The antibody Fv studied here covered a surface of a ZU5 domain-containing protein from Myxococcales, made up of largely nonpolar loops and adjoining strands bearing arginine and aromatic side chains. All structures and binding outcomes were predicted by computation, and none came from an assay.

Target sequence: MLNPLRSLVVAALACATLAGCDPMGEDVVGPEGGVVVSRDGRLTLDIPAGALDEAVEITIEEVEDLPEGAVGPAYEVLPAGTVFSAPVAVLYNYGAHGMELDTDGLSLVVERTDEWRPLADRHVFDDENIISASALYLSTFCVIEAG

Starting Fv: VH: QVQLPESGPRLVKPSETLSLTCSVSGESISTEKVYWTWIRQHPGKGLEWIGNIFPGGYTLYSPSLKTRLTISIDTSKNQFYLRLNSATAADTAVYYCARIKYTLDEESDDINESMVWGQGTTVTVSS VL: DIVMTQSPLSLPVTPGEPASISCRSSQSYLLELIFSWVDWYLQKPGQSPQLLIYLNSSRASGVPDRFSGSGSGTYFTLKISRVEAEDVGVYYCMQSGRSPPTFGQGTKVEIK

Here is the predicted structure of the unmutated complex.
């Protein structure tokens, strides 16, 4: 049983490194913000305080419909179309796929209107095997290597 | 064009309440995907974030000010407010209100941000 | 609280030449805390601050392309590719990845 006095901040701080976070694939996130990690640990959402004005149950599920050039799984984040009042960090650990990748060619993509679109502010952390970007809404996320 | 004039007393005595008003013109204070903020600039020092108020009334306060601070909104007057109780000389600053807005470029999924600042109002806390 | 430390605090410049300002955060929660939520503001003499760069590298509406932001981890940089006389003022970085949002001390840019 977790001690409720220990604040969830410790879990949030560890999630990007895949250390110390419970990859539950779901959580209820309210106006205080929070972190949600996919069950396999690859996708992390870091939702800042104030991004939501009420509590929402966020779930992350792996899906089979992949974009061309996908380097790993795609993740549907529900409720789809949830809109945030502030940018949410989306982090994807691409190193668990066992592939040698040209990290300059990686894009974190989101599905919208039946198209996969790159998130423009992507950043690659080579030492951590993480690509990150920001989103204002929830949909399906994946990473591609474009040629 | 959005404008955010600040108003309130320029001189506040120690232990009294510092009260400021931000009057919003050029858009509704209830506009979605925006939030309203107070920031202050201390003499000879940099900027300090005071707090935010979001659509629906959720507030975030600076931890150092939280016990003395109230930010509130009156949609009928298109205004939001700062109240800082128990003023001290350390509260002497130029106070700014601001609006932060995020939009999505639907063709590129690029996030664009705009921020509109008021002109600032100087408040001195002194005997 | 995250402390944002700017360098230099005073930056005399010659118009037409490049300028660079750095900002360092006191702590990294690796990627989430400081990566995407660094902004840069310019306060021109006698004016309110104005947003230049948000989300580390995105230019705000109406900001000339001579301004660019970059960085990762605990270290962030604002660059001006060719300084113009209108670029004088005090530049601030700010993090908003963790509450409370905090500003650097400011860098005063002036024509030498």
């Amino acid at each position: 049983m977790l001690n409720p006095l220990r604040s969830l901040v410790v879990a949030a701080l560890a999630c990007a490194t895949l250390a110390g976070c419970d990859p539950m694939g779901e959580d209820v996130v309210g106006p205080e913000g929070g972190v949600v990690v996919s069950r396999d640990g690859r996708l992390t959402l870091d939702i800042p305080a104030g991004a939501l004005d009420e509590a929402v149950e966020i779930t992350i599920e792996e899906v089979e419909d992949l974009p061309e050039g996908a380097v790993g799984p795609a993740y549907e984040v529900l409720p789809a179309g949830t809109v945030f009042s502030a940018p949410v960090a989306v982090l994807y650990n691409y190193g668990a796929h066992g592939m040698e990748l040209d990290t300059d060619g990686l894009s974190l993509v989101v599905e919208r209107t039946d198209e996969w679109r790159p998130l423009a502010d992507r950043h690659v952390f080579d030492d951590e095997n993480i690509i990150s970007a920001s989103a204002l809404y929830l949909s399906t996320f994946c990473v591609i290597e474009a040629g | 064009q959005v404008q955010l004039p600040e108003s309130g007393p320029r001189l506040v005595k120690p232990s009294e309440t510092l009260s400021l008003t931000c009057s919003v013109s050029g858009e509704s204070i209830s506009t979605e995907k925006v939030y309203w903020t107070w920031i202050r600039q201390h003499p000879g020092k940099g900027l300090e974030w005071i707090g935010n108020i979001f659509p629906g009334g959720y507030t975030l306060y600076s931890p150092s000010l939280k016990t003395r601070l109230t930010i509130s909104i009156d949609t009928s007057k298109n205004q939001f407010y700062l109240r800082l109780n128990s003023a001290t000389a350390a509260d002497t600053a130029v106070y700014y209100c601001a609006r932060i807005k995020y939009t999505l470029d639907e063709e590129s999924d690029d996030i664009n941000e705009s921020m509109v600042w008021g002109q600032g109002t100087t408040v001195t806390v002194s005997s | 609280d995250i402390v944002m430390t700017q360098s230099p605090l005073s930056l005399p410049v010659t118009p037409g030449e490049p300028a660079s300002i750095s900002c360092r955060s006191s702590q990294s929660y690796l990627l989430e805390l400081i990566f995407s939520w660094v902004d840069w503001y310019l306060q021109k003499p006698g004016q309110s601050p104005q947003l230049l760069i948000y989300l580390n590298s995105s230019r705000a509406s109406g900001v000339p392309d001579r301004f660019s932001g970059s960085g990762s981890g605990t270290y962030f940089t604002l660059k001006i590719s060719r300084v113009e006389a209108e670029d004088v003022g005090v530049y601030y970085c700010m993090q908003s990845g963790r509450s409370p949002p905090t500003f650097g001390q400011g860098t005063k840019v002036e024509i030498k």

Heavy- and light-chain residues carry the prefixes H: and L:, target residues carry none, and numbering is sequential along each chain. Each variant was compared with its parent, the best design up to that point.

## Variant 1

L:L30P/L:S36I made binding far less likely, by the model. In CDR-L1, L:L30 had made no steady contact and L:S36 had only grazed D121. The variant could not be placed reliably on the target, perhaps because proline or the bulkier isoleucine distorted the loop.

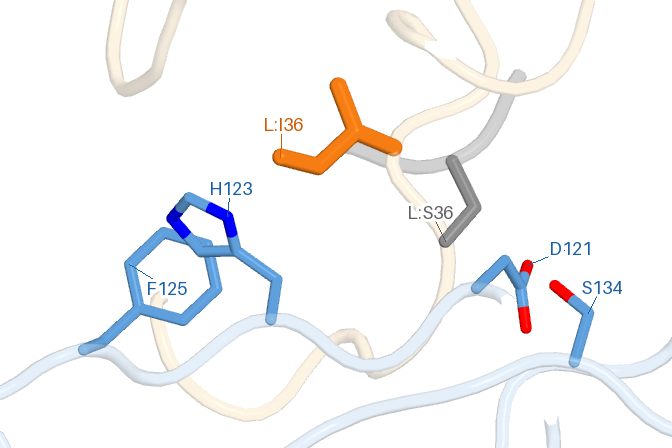
L:S36I overlaid on the parent's pose near D121, H123, F125 and S134, with the old side chain gray, the new one orange and target residues blue. The close-ups each come from a single predicted structure, whose polar contacts are dashed; the text goes by what most predictions agree on, which may be fewer bonds.

## Variant 2

With L:E32N, the Fv was predicted to be more likely to bind, and this became the parent. Neither side chain held a steady contact from this CDR-L1 position, but the pose shifted and L:F35 gained packing against A89. Any benefit of removing the charge was presumably indirect.

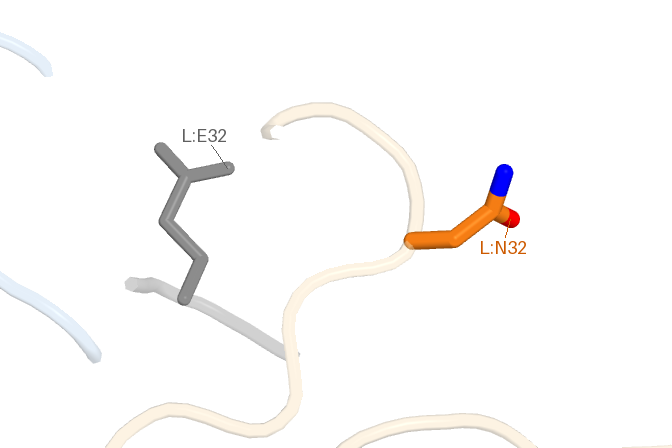
L:E32N, with the parent overlaid on the new pose and no target residue close enough to draw.

## Variant 3

H:I111R/L:L31I was far less likely to bind, by the model. H:I111 in CDR-H3 had rested against P87, S134, A135 and L136, whereas L:L31 had only brushed the target's L8. No dependable pose emerged. A long, charged arginine probably suited that mostly nonpolar patch poorly, although it was not tested alone.

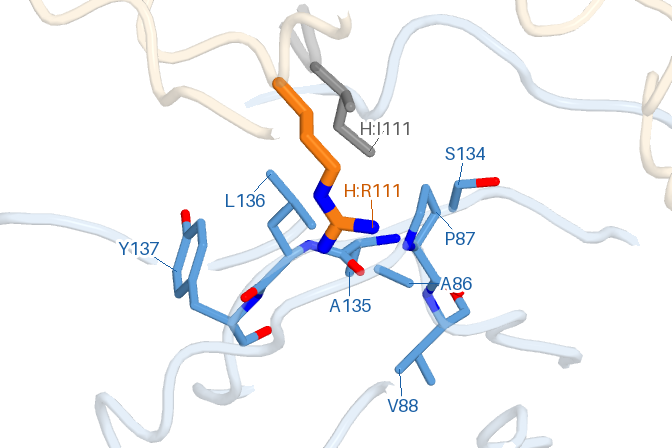
H:I111R overlaid on the parent's pose, near P87, S134, A135 and L136.

## Variant 4

H:I111V/L:F35A lowered the predicted likelihood of binding. Valine kept P87 and L136 but lost S134 and A135. L:F35 had lain against A89, F125, S132 and A133, and alanine held none of these contacts. Both substitutions removed nonpolar bulk, so either could have been responsible.

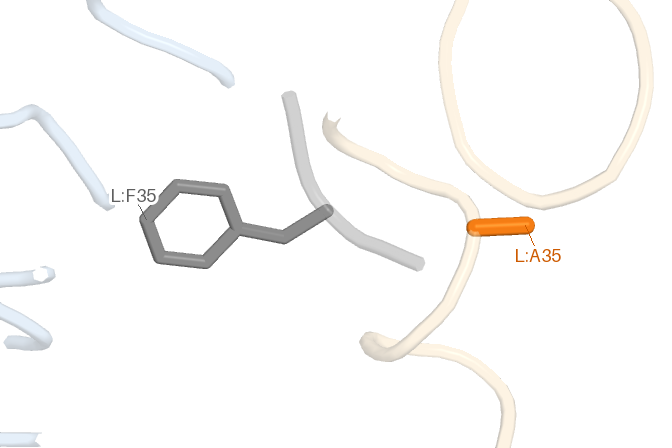
L:F35A, with the parent overlaid on the new pose and no target residue within drawing range.

## Variant 5

The model rated H:D109Q/L:L33Q far less likely to bind. H:D109 in CDR-H3 had formed salt bridges with R112 and R117. Neutral glutamine lost both, though it touched R117 and kept the hydrogen bond to Y137. L:Q33 retained the leucine's contact with F125 and added a hydrogen bond to H123. The pose shifted, and CDR-H2 lost contacts with E32 and A49. The missing charge was a plausible but unisolated cause.

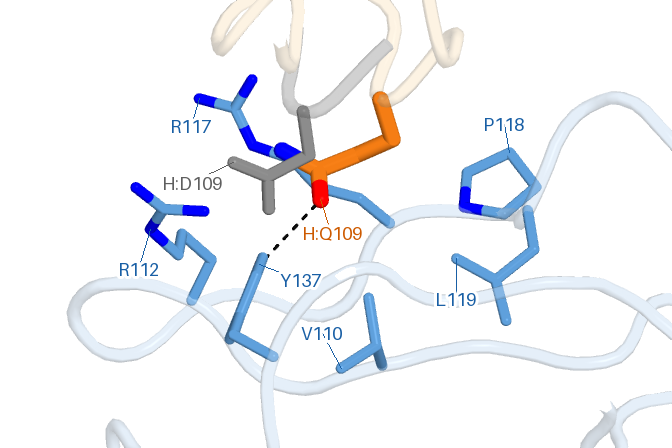
H:D109Q beside R112, R117 and Y137.

## Variant 6

H:P55A left the Fv less likely to bind, by the model. This CDR-H2 proline had only skimmed D53, and alanine made no steady contact. The shifted pose added contacts with S85, A86 and P87, but H:F54 lost A49 and H:D109 lost its packing against Y137. Proline's rigid ring may have helped shape the loop.

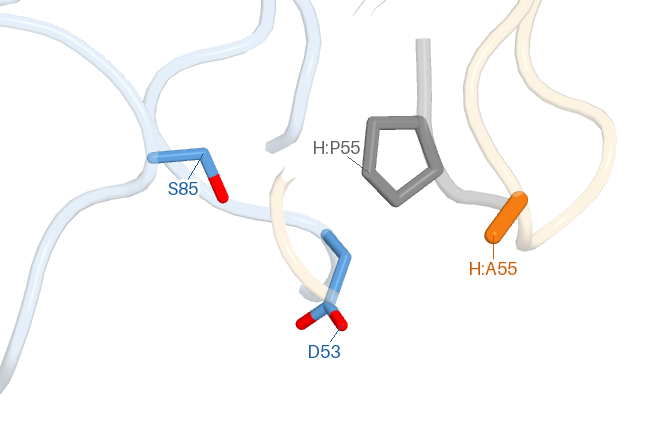
H:P55A near D53 and S85.

## Variant 7

H:Y58F/H:L104V left the predicted likelihood of binding about the same, and the parent was retained. H:F58 in CDR-H2 kept P31 and E32 and added A49 and G50, while H:F54 lost A49. H:V104 in CDR-H3 touched L136 and Y137, as leucine had. New hydrogen bonds to the target's N-terminal residues brought no net gain. The tyrosine hydroxyl and the longer leucine both appeared dispensable.

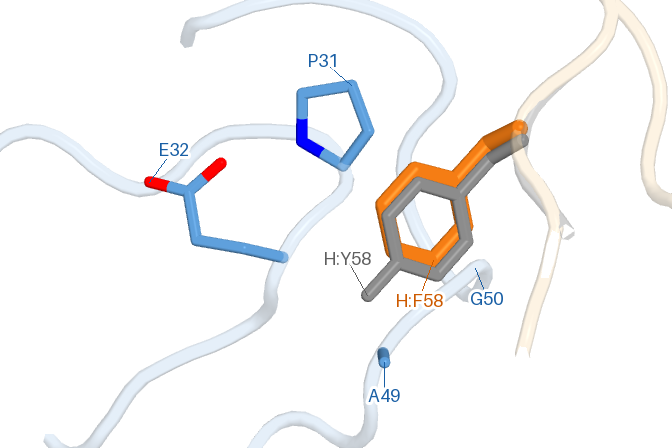
H:Y58F beside P31, E32, A49 and G50.

## Variant 8

Binding was far less likely with H:F54I, by the model. The CDR-H2 phenylalanine had covered A49 and G50, whereas isoleucine met D53 instead. The pose shifted and H:Y58 lost E32, despite new contacts with G50 and P48 elsewhere. A flat ring probably fitted over these small loop residues better than a branched side chain.

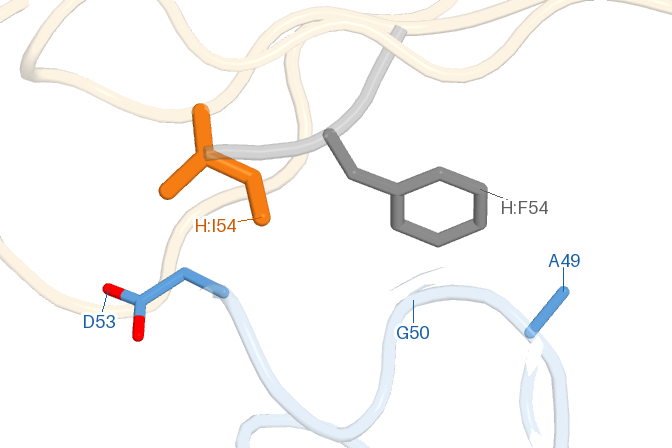
H:F54I near A49, G50 and D53.

## Variant 9

H:D109E/L:W37K was more likely to bind, by the model, and became the parent. Glutamate preserved both arginine salt bridges and the Y137 hydrogen bond, and also packed against R117. In CDR-L1, L:W37 had made only glancing contact with D121 and S134, whereas lysine hydrogen-bonded to the P87 backbone. The pose shifted, bringing H:E106 against R112, L:I34 against L91 and L:L55 against P87, while L:F35 left A89. This comparison alone could not apportion the gain.

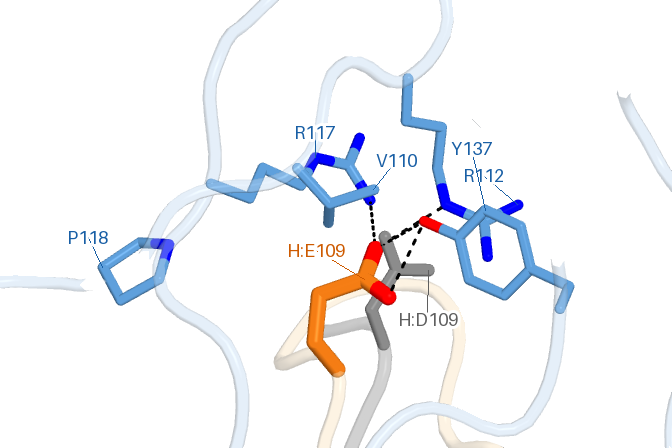
H:D109E beside R112, R117 and Y137.

## Variant 10

H:F54Y was about as likely to bind as the parent, by the model, and was not carried forward. Tyrosine covered A49 and G50 as phenylalanine had, consistent with a preference for an aromatic ring. Elsewhere, the L:L55 contact with P87 and a hydrogen bond from L:S72 to H123 disappeared.

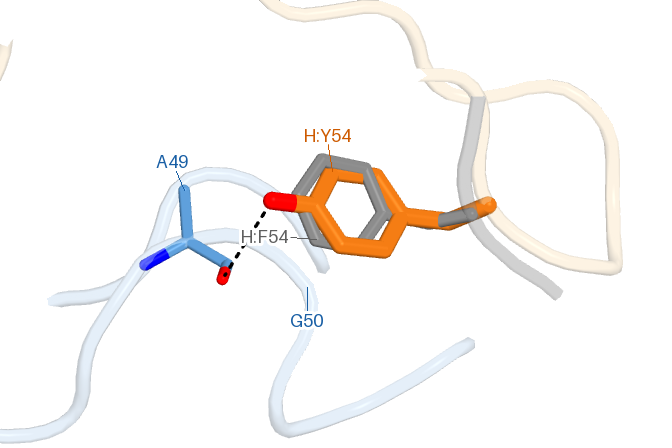
H:F54Y beside A49 and G50.

## Variant 11

With H:Y102L, the modelled likelihood of binding fell sharply. The CDR-H3 tyrosine had spanned A86, P87 and L136. Leucine reached only the first two, and H:I111 also lost P87. The larger ring seemed necessary to bridge the two target loops.

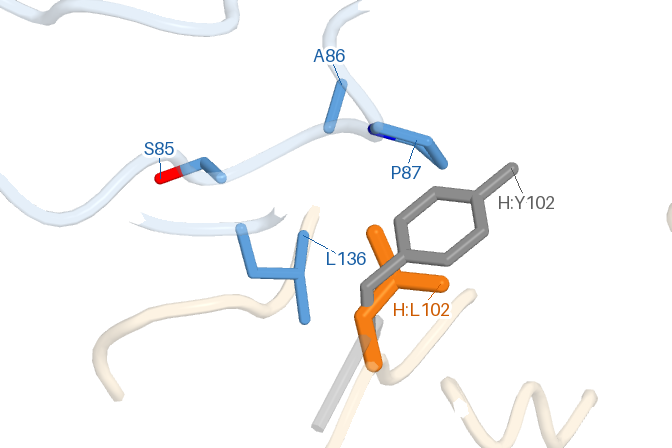
H:Y102L near S85, A86, P87 and L136.

## Variant 12

L:K37W, which restored the original residue, was predicted to be far less likely to bind. Tryptophan touched P87 and hydrogen-bonded to S134, but the bond to the P87 backbone was gone. The pose shifted, undoing the packing gained in variant 9. Because H:E109 remained, this reversion pointed to lysine as important to that improvement.

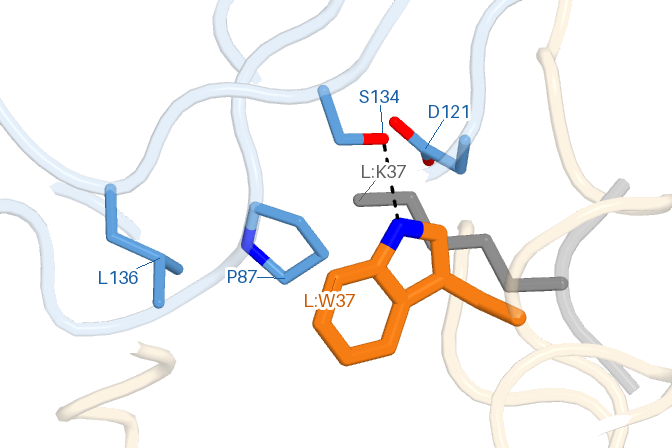
L:K37W near P87, D121, S134 and L136, with the parent overlaid on the new pose.

## Variant 13

L:K37I made the Fv much less likely to bind, by the model. Isoleucine cannot donate a side-chain hydrogen bond to the P87 backbone, and it found no steady contact. The pose shifted, with L:I34 losing L91 and L:S72 losing its bond to H123. Lysine's reach and amino group probably mattered more than nonpolar bulk.

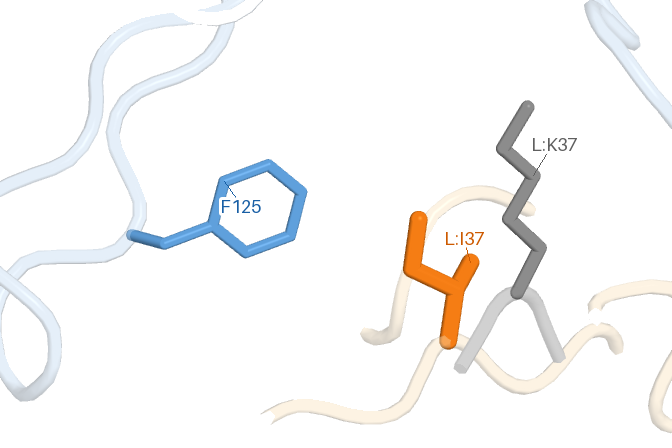
L:K37I with F125, the parent overlaid on the new pose.

## Variant 14

H:G56N barely changed the predicted likelihood of binding, so the parent stood. Glycine in CDR-H2 had grazed D53, whereas asparagine packed against it and hydrogen-bonded to its backbone. Losses elsewhere, including the H:E106 salt bridge to R112, may have offset this.

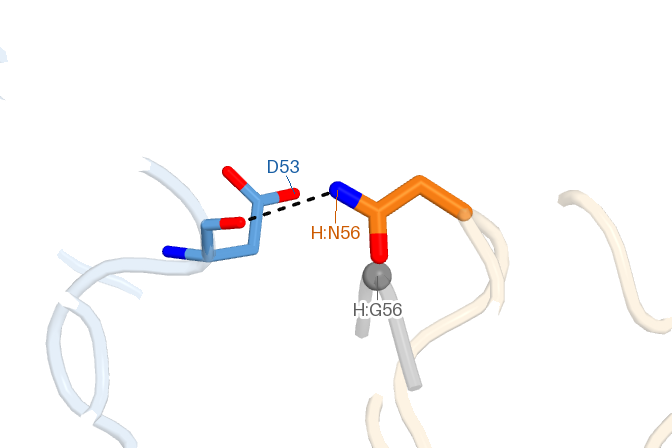
H:G56N beside D53.

## Final design and target preferences

The best design was variant 9, carrying H:D109E/L:E32N/L:W37K. By the model, it was far more likely to bind than the starting Fv, and its interface was predicted with confidence.

Final Fv: VH: QVQLPESGPRLVKPSETLSLTCSVSGESISTEKVYWTWIRQHPGKGLEWIGNIFPGGYTLYSPSLKTRLTISIDTSKNQFYLRLNSATAADTAVYYCARIKYTLDEESEDINESMVWGQGTTVTVSS VL: DIVMTQSPLSLPVTPGEPASISCRSSQSYLLNLIFSKVDWYLQKPGQSPQLLIYLNSSRASGVPDRFSGSGSGTYFTLKISRVEAEDVGVYYCMQSGRSPPTFGQGTKVEIK

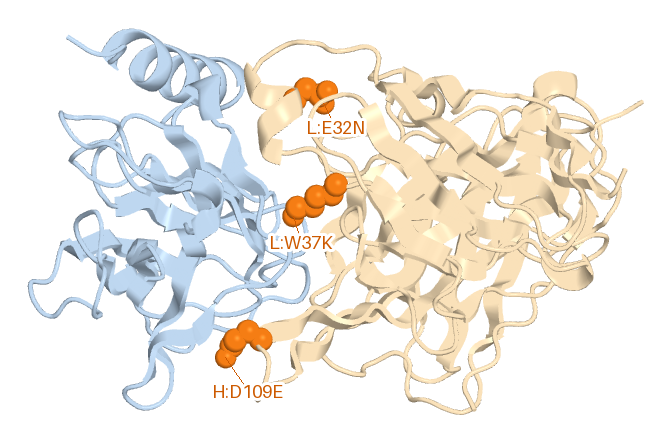
The final complex, with the target pale blue, the binder pale orange and side chains that differ from the start as orange spheres.

The predictions favored aromatic rings at H:54, over A49 and G50, and at H:102, across A86, P87 and L136. They favored lysine at L:37 to reach the P87 backbone, and asparagine over glutamate at L:32. Paired substitutions suggested, less directly, an acid at H:109 facing R112 and R117, isoleucine at H:111 and a large nonpolar side chain at L:35. H:58 accepted either tyrosine or phenylalanine, and H:104 either leucine or valine.

The model disfavored aliphatic replacements for the rings at H:54 and H:102, tryptophan or isoleucine at L:37, and loss of H:P55. Arginine at H:111, a neutral H:109 and L:L30P/L:S36I also warranted caution, though each involved paired changes. Extra hydrogen bonds did not by themselves improve predicted binding.